User: The target is the mannose-specific EIIAB component of a bacterial phosphotransferase system, possibly just one domain of it.

Its sequence is: MIGLVLITHGTLSQVLVETVSMIMGPQTDLTAITFSARESVETLRQKALDAIAPYRENGCLVMTDVLGGSATNICVELLKTDNIRVLTGVNLPMVMEAANHRNTTDVTALAQRSRDGAMRGIIDLKAFYEERMAKKKAPTA

The starting antibody Fv is: VH: QVQLVQSGAEVKKPGASVKVSCKAFGYTYTVQVIHWVRQAPGQGLEWVGWIILSFDKTKYAQKFQGRVTMTRDTSISTAYMELSRLRSDDTAVYYCARLLIGAHTLYLDVWGQGTMVTVSS VL: DIQMTQSPSSVSASVGDRVTIACRASQDIRHHVNWYQQRPGKAPQLLIYAAKRLQSGVPSRFSGSGSGTDFTLTINSLQPEDFATYYCQQSNNTTTTFGGGTKLEIK

This is the structural model for those sequences.
């Protein structure tokens, strides 16, 4: 099973995992790594490596917050490791896509699928409904 | 931090029902899934089921399906377990426990003090 | 259901001894095993999660090992407060199962 590890500033990672669990039920191998203002970057790095370790053989999808932030920067060393992929800009659709499909793909395919799912999950809702209304047939058309 | 406080001991006759409460204190927003586990006198731990507090979604052990109902009142951060058609072998201490979310596995990190339910004629 | 077979059912030991408690799952559950300590009259308390990870505040004399189907809890240099009942628990899915327990008694 591919492990899913979220690494974010503050508690964003924990909140996302809790929200996924609320919607989809409790999830195994879905781990949240938080980073408080009181922690050093080295502490964050060690927490991340420890969380990822069980999944090095079968694959790990790491999902971080902002590109250029500490949570993402500590993951750069992981890019040289086979079976580890890192996505930035985590959102709820990304995590849900990963959790739904991690048992049917390898980690490379899962990363691409999860990135695409994250983007598909962002919709301008007004534009979406206006397009649907435009396609609706009038009774006299 | 989080604490779970359960309702007091109950004595019931066979055929009755019992409803045990489990109230969360502290950082209650982190209490999202509550498990219920019972322990008959001198016996081991037996899982009864769980409830997701925010969505009122439940899962029960097959042994209890049809006799147990888990509910909640999120306005007071309280979970409930009701067991009907009680028998003498339902005599046990009933525990509630919080499921920790966001770790490598699912485990119960905060437990209530337990509620003794005695079923006797 | 995943069955957890715990052995021995009881063990007598002295302060300072090393004790090993075994737990076997009916199928491969990877690292999804937790260990709990229960003192008489008290609620269970988590000791170890994910087979090997020590819960915060748990003394380092406790350790867990194993993966797949065979798991052990080891207590090095027993202390008086360690005389209790120990349970393994599988957490491989959303339904969970406990082992039968191992009562650790003072010799």
């Amino acid at each position: 099973m591919i492990g899913l590890v979220l690494i974010t500033h503050g508690t964003l990672s924990q909140v996302l995992v809790e929200t996924v669990s609320m919607i989809m039920g409790p999830q195994t191998d879905l781990t949240a790594i938080t980073f408080s203002a009181r922690e050093s970057v080295e502490t964050l790095r060690q927490k991340a490596l420890d969380a990822i370790a069980p999944y090095r053989e079968n694959g790990c999808l790491v999902m971080t917050d902002v590109l250029g932030g500490s949570a993402t920067n500590i993951c750069v060393e992981l890019l040289k490791t086979d079976n580890i992929r890192v996505l930035t800009g985590v959102n709820l659709p990304m995590v849900m896509e990963a959790a739904n499909h991690r048992n049917t793909t390898d980690v490379t395919a899962l990363a691409q699928r999860s990135r695409d799912g994250a983007m598909r999950g962002i919709i301008d809702l007004k534009a979406f409904y206006e397009e649907r209304m435009a396609k609706k047939k009038a009774p006299t058309a | 931090q989080v604490q779970l406080v359960q309702s007091g001991a109950e004595v019931k006759k066979p055929g009755a029902s019992v409803k045990v409460s489990c109230k969360a204190f502290g950082y209650t927003y982190t209490v999202q899934v509550i498990h219920w586990v019972r322990q008959a006198p001198g016996q081991g731990l037996e899982w009864v089921g769980w409830i997701i507090l925010s969505f009122d979604k439940t899962k029960y052990a097959q042994k209890f399906q049809g006799r147990v109902t888990m509910t909640r009142d999120t306005s007071i951060s309280t979970a409930y377990m009701e067991l009907s058609r009680l028998r003498s072998d339902d005599t046990a201490v009933y525990y509630c426990a919080r499921l920790l979310i966001g770790a490598h596995t699912l485990y119960l990190d905060v437990w209530g003090q337990g509620t003794m339910v005695t079923v006797s004629s | 259901d995943i069955q957890m077979t715990q052995s021995p059912s009881s063990v007598s030991a002295s302060v300072g001894d090393r004790v090993t408690i075994a737990c076997r799952a009916s199928q491969d559950i990877r690292h999804h095993v937790n260990w709990y300590q229960q003192r008489p009259g008290k609620a269970p308390q988590l000791l170890i999660y994910a087979a090997k990870r020590l819960q915060s505040g748990v003394p380092s004399r406790f350790s867990g090992s194993g993966s797949g189907t065979d798991f052990t809890l080891t207590i090095n240099s027993l202390q008086p407060e360690d005389f209790a009942t120990y349970y393994c628990q599988q957490s491989n899915n959303t339904t969970t199962t406990f082992g039968g327990g191992t009562k650790l008694e003072i010799k």

Where does the antibody sit?

Advisor: The site centers on the target's G25 to D29 loop, flanked by a helix carrying E18 and M22, a strand from L30 to A32, and a helical patch around Y55. All structures and binding outcomes here come from computation, and none has been measured. HC and LC mark the antibody's heavy and light chains, each numbered sequentially.

User: What does HC G102->M / LC R30->I do?

Advisor: This step is computed to be strongly unfavorable. In the starting design, HC G102 in CDR-H3 forms a backbone hydrogen bond with target A32, while LC R30 rests against target M1 and makes a salt bridge with target D29. The variant cannot be placed reliably, so crowding near the strand and loss of the charge pair are only possible causes. The start remains the running best.

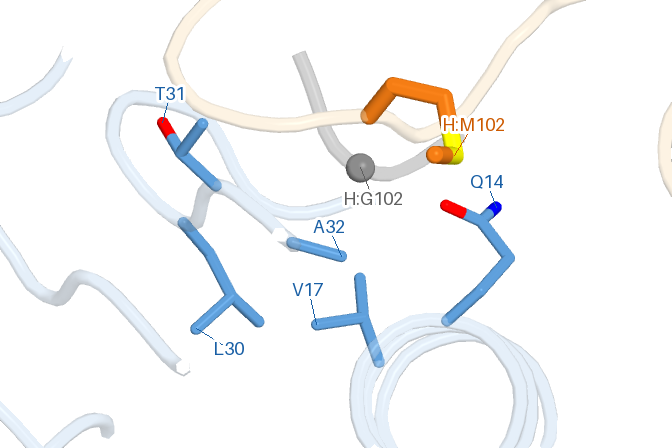
HC G102->M is shown near target Q14, T31 and A32, with the old side chain gray, the new one orange and target residues blue. Here and below, any dashes link polar atoms that lie close in one sampled model; the text goes by what most predictions agree on, which may be fewer bonds.

User: What about HC S54->N / HC F55->A?

Advisor: The pair is computed to be favorable and becomes the running best. In CDR-H2, alanine keeps the phenylalanine's contact with target M22 but gives up target I23, and asparagine only grazes M22, where serine sat closely. HC L106 also gains contact with target Q27. A large ring seems unnecessary beside this helix, though the contacts do not clearly explain the gain.

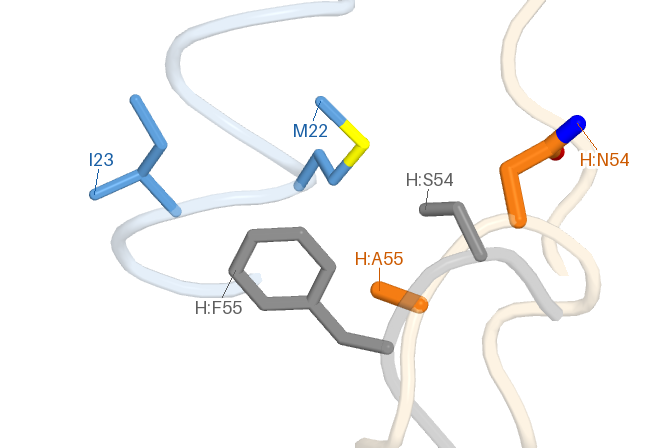
HC S54->N / HC F55->A is shown beside target M22 and I23.

User: And HC I52->P / HC H104->F?

Advisor: That is computed to be strongly unfavorable and is dropped. HC I52 skims the target's M22 helix, while HC H104 hydrogen-bonds to the backbone of target D29 and A51 and lies against P54 and Y55. No dependable pose emerges. Proline may distort CDR-H2, and phenylalanine lacks histidine's polar ring atoms.

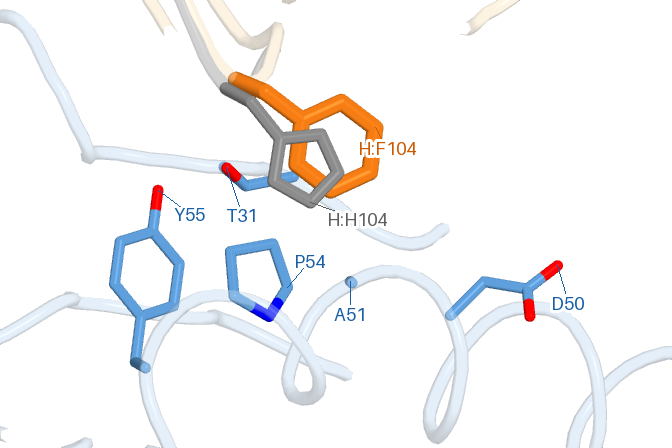
HC H104->F is shown with target A51, P54 and Y55.

User: How does HC T30->L / HC L99->T / LC S91->A / LC N92->D fare?

Advisor: It is computed to be unfavorable, so the running best stands. HC L30 touches target E18 less than threonine did, HC T99 loses leucine's contact with target P26, and HC L106 leaves target Q27. Both LC positions stay at the fringe of target T28. Thinner nonpolar cover over the loop is a plausible cause.

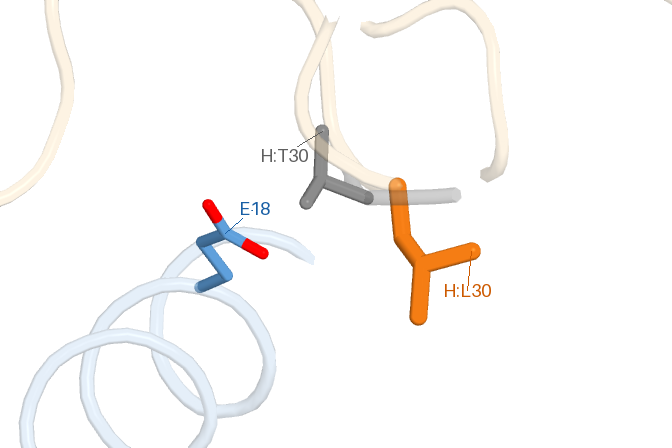
HC T30->L is shown next to target E18.

User: What happens with HC A55->F / LC T94->S?

Advisor: These edits are computed to be unfavorable and are not kept. The restored ring reaches target I23 as well as M22, while LC S94 loses threonine's faint contact with target P26. Either edit could be responsible, but touching more of the helix does not ensure improvement.

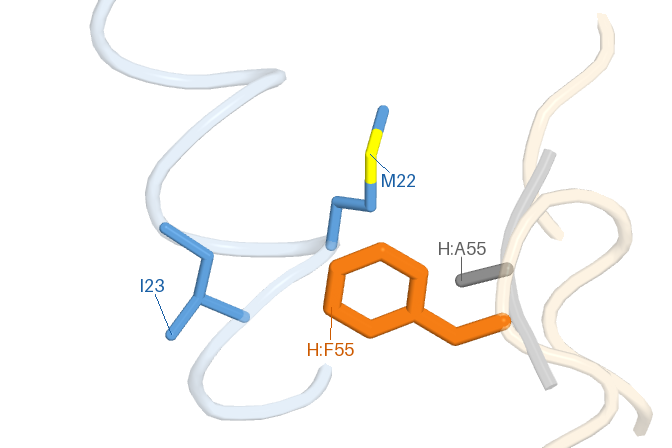
HC A55->F is shown beside target M22 and I23.

User: And HC T30->N / HC K57->V?

Advisor: This pair is computed to be strongly unfavorable and is discarded. In the running best, HC T30 lies against target E18, and HC K57 brushes target M22 through G25. The variant has no trustworthy placement, and those modest contacts do not explain so large a drop.

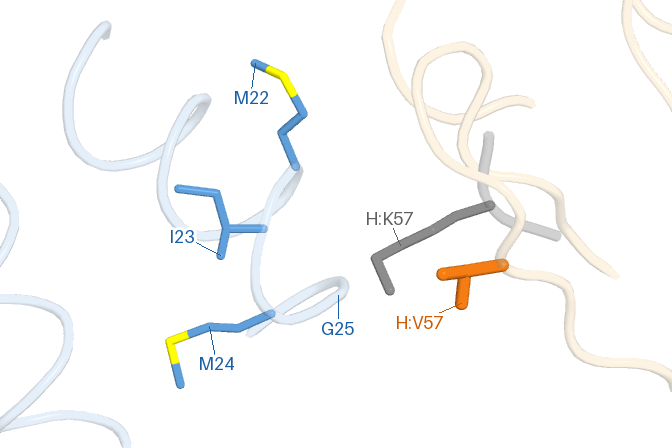
HC K57->V is shown with target M22 through G25.

User: What comes of HC W50->S / LC N93->Y?

Advisor: The step is computed to be strongly unfavorable, leaving the running best unchanged. HC W50 sits against target P26, whereas LC N93 only grazes target T28. Aromatic faces suit proline rings, so losing tryptophan may remove an important support. Without a reliable pose, however, the added tyrosine cannot be ruled out.

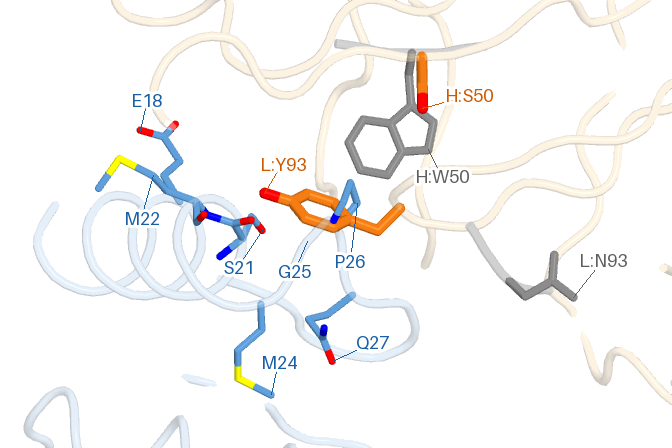
HC W50->S / LC N93->Y is shown around target G25, P26 and Q27.

User: How about HC L106->D / LC N93->Q?

Advisor: This too is computed to be strongly unfavorable and is set aside. HC L106 spans target P26, Q27 and T28, while LC N93 is peripheral. The new arrangement is uncertain, but burying aspartate in leucine's place, near the acidic target D29, would probably be costly.

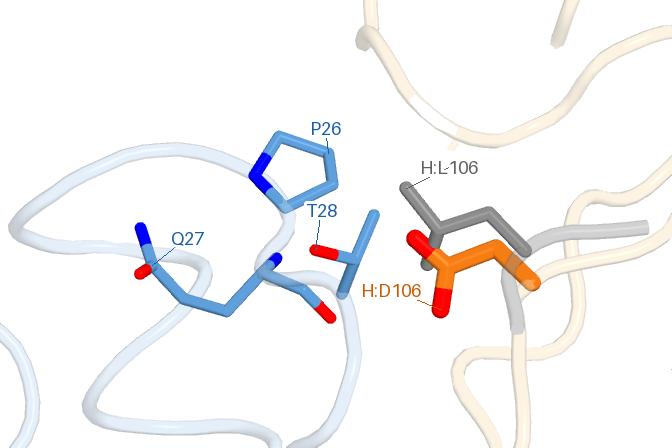
HC L106->D is shown with target P26, Q27 and T28.

User: What does HC A55->F / HC G102->W give?

Advisor: The combination is computed to be strongly unfavorable and is not adopted. Beforehand, HC A55 contacts target M22 and HC G102 pairs with the backbone of target A32; afterward, no convincing pose appears. Tryptophan may fit poorly beside the strand, although its effect is not isolated.

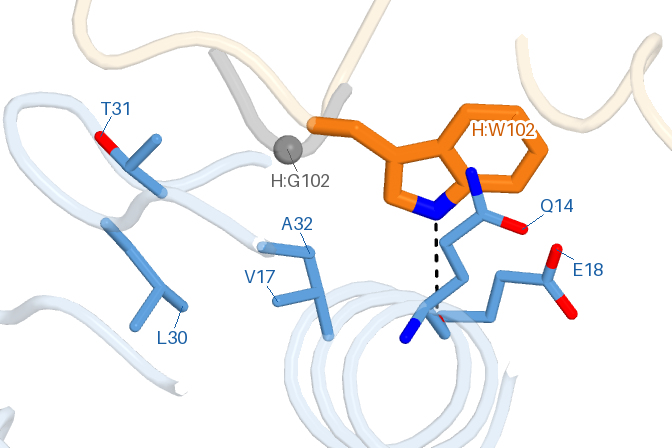
HC G102->W is shown near target Q14, V17 and A32.

User: And HC I52->V / HC H104->P?

Advisor: Together they are computed to be favorable, giving a new running best. Valine skims the helix much as isoleucine did. Proline gives up histidine's hydrogen bonds and only brushes target T31 and Y55. HC K57 gains contact with target M24, but some contacts with target P26, T28 and D29 disappear. The contacts do not explain the improvement; proline may stiffen CDR-H3 in a useful shape.

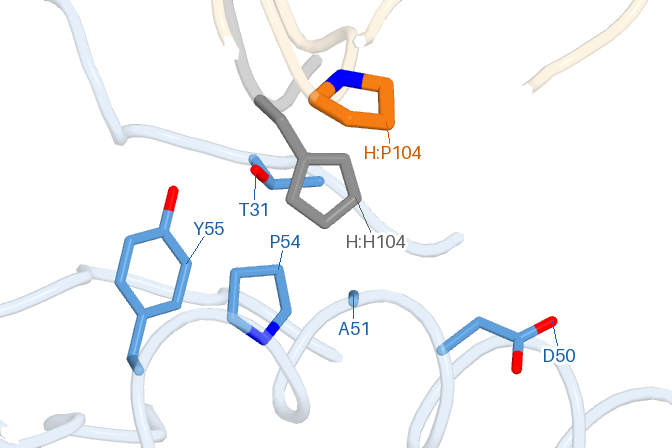
HC H104->P is shown with target T31, A51 and Y55.

User: What about HC I101->V / LC R30->K / LC H31->T / LC S91->K?

Advisor: This set is computed to be unfavorable and is dropped. The shorter HC V101 keeps target Q14, V17 and E18 but loses S21. LC K30 keeps target M1 without the D29 salt bridge, LC T31 leaves target P54 and Y55, and LC K91 makes no lasting contact. Gains elsewhere along the target loop apparently do not compensate.

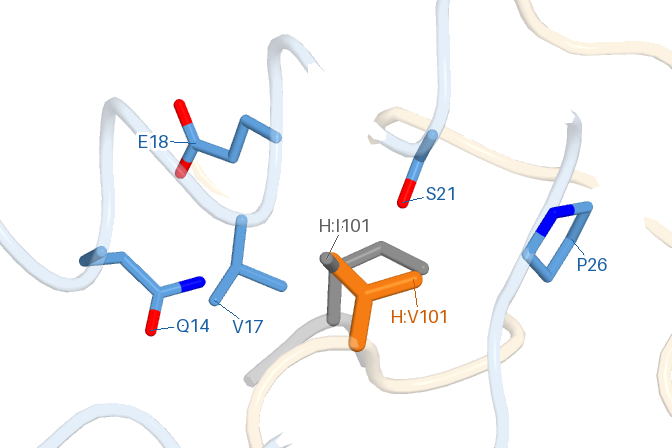
HC I101->V is shown beside target V17, E18 and S21.

User: How does HC A103->G / LC H31->F / LC N93->T / LC T94->D turn out?

Advisor: It is computed to be favorable, and all its edits join the running best. HC G103 forms a backbone hydrogen bond to target T31, which alanine only grazed. LC F31 keeps histidine's contacts with target P54 and Y55, a patch that may prefer a less polar ring. LC T93 and D94 draw back from the target loop, while HC V52 settles against target M22 and HC L106 regains target P26. No single edit can take the credit.

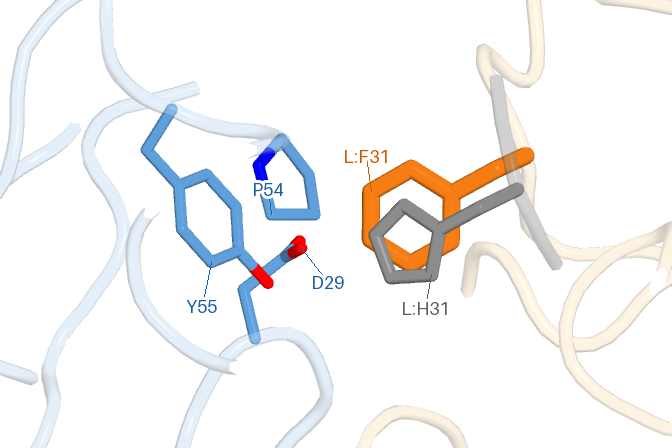
LC H31->F is shown with target D29, P54 and Y55.

User: What follows from HC N54->E / HC L106->V?

Advisor: The pair is computed to be strongly unfavorable and is not carried forward. HC E54 still contacts target M22, but valine loses target P26 and scarcely reaches Q27 and T28. HC I101 also loses target S21. Leucine's reach probably matters, though placing glutamate beside the helix bearing target E18 could also hurt.

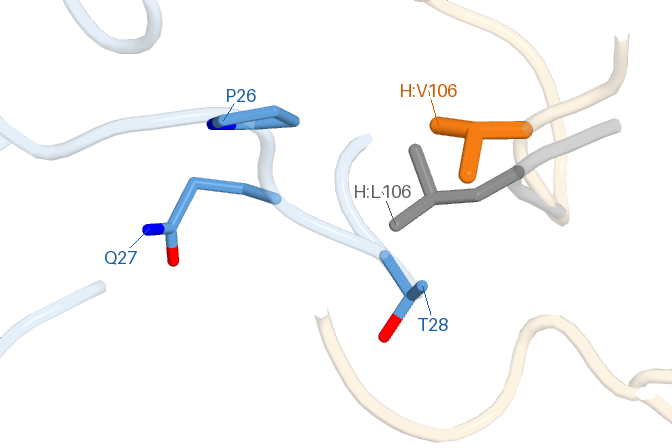
HC L106->V is shown with target P26, Q27 and T28.

User: And HC V52->I / HC G102->K / LC N92->V / LC T95->V?

Advisor: This step is computed to be unfavorable, so the running best holds. HC K102 retains the backbone bond with target A32 and adds contact with target Q14, so a long side chain can fit here. HC I52 stays against target M22, LC V92 gains a backbone hydrogen bond to target T28, and LC position 95 still makes no stable contact. However, HC A55 leaves target M22 and HC K57 leaves target M24 and G25, which may outweigh the gains.

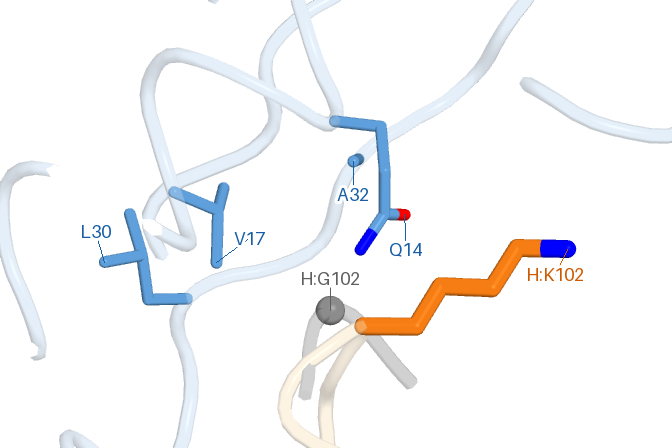
HC G102->K is shown near target Q14, L30 and A32.

User: Which design is best overall?

Advisor: The best carries HC I52->V / S54->N / F55->A / A103->G / H104->P and LC H31->F / N93->T / T94->D. It is computed to be far more favorable than the start, with a confidently predicted interface.

Its sequence is: VH: QVQLVQSGAEVKKPGASVKVSCKAFGYTYTVQVIHWVRQAPGQGLEWVGWIVLNADKTKYAQKFQGRVTMTRDTSISTAYMELSRLRSDDTAVYYCARLLIGGPTLYLDVWGQGTMVTVSS VL: DIQMTQSPSSVSASVGDRVTIACRASQDIRFHVNWYQQRPGKAPQLLIYAAKRLQSGVPSRFSGSGSGTDFTLTINSLQPEDFATYYCQQSNTDTTTFGGGTKLEIK

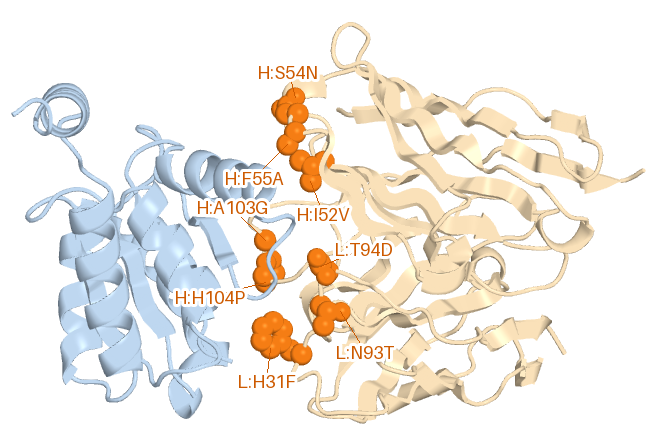
The whole final complex is shown with the target pale blue, the binder pale orange and side chains that differ from the start as orange spheres.

User: What does this target want from a binder?

Advisor: The predictions favor aromatic and aliphatic cover around target P26, supplied by HC V33, W50, L99 and L106. They also favor HC I101 against the target helix and glycines at HC 102 and 103, whose backbones bond to target A32 and T31. Compact residues at HC 52 and 55 suit target M22, and proline is accommodated at HC 104. LC R30 and H32 provide charged and polar partners for target D29, while LC F31 offers a ring to target P54 and Y55.

The predictions argue against shrinking the side chains around target P26 or making them polar, enlarging HC G102, restoring HC F55 and replacing LC R30. Because every step combines edits, each of these preferences remains an inference.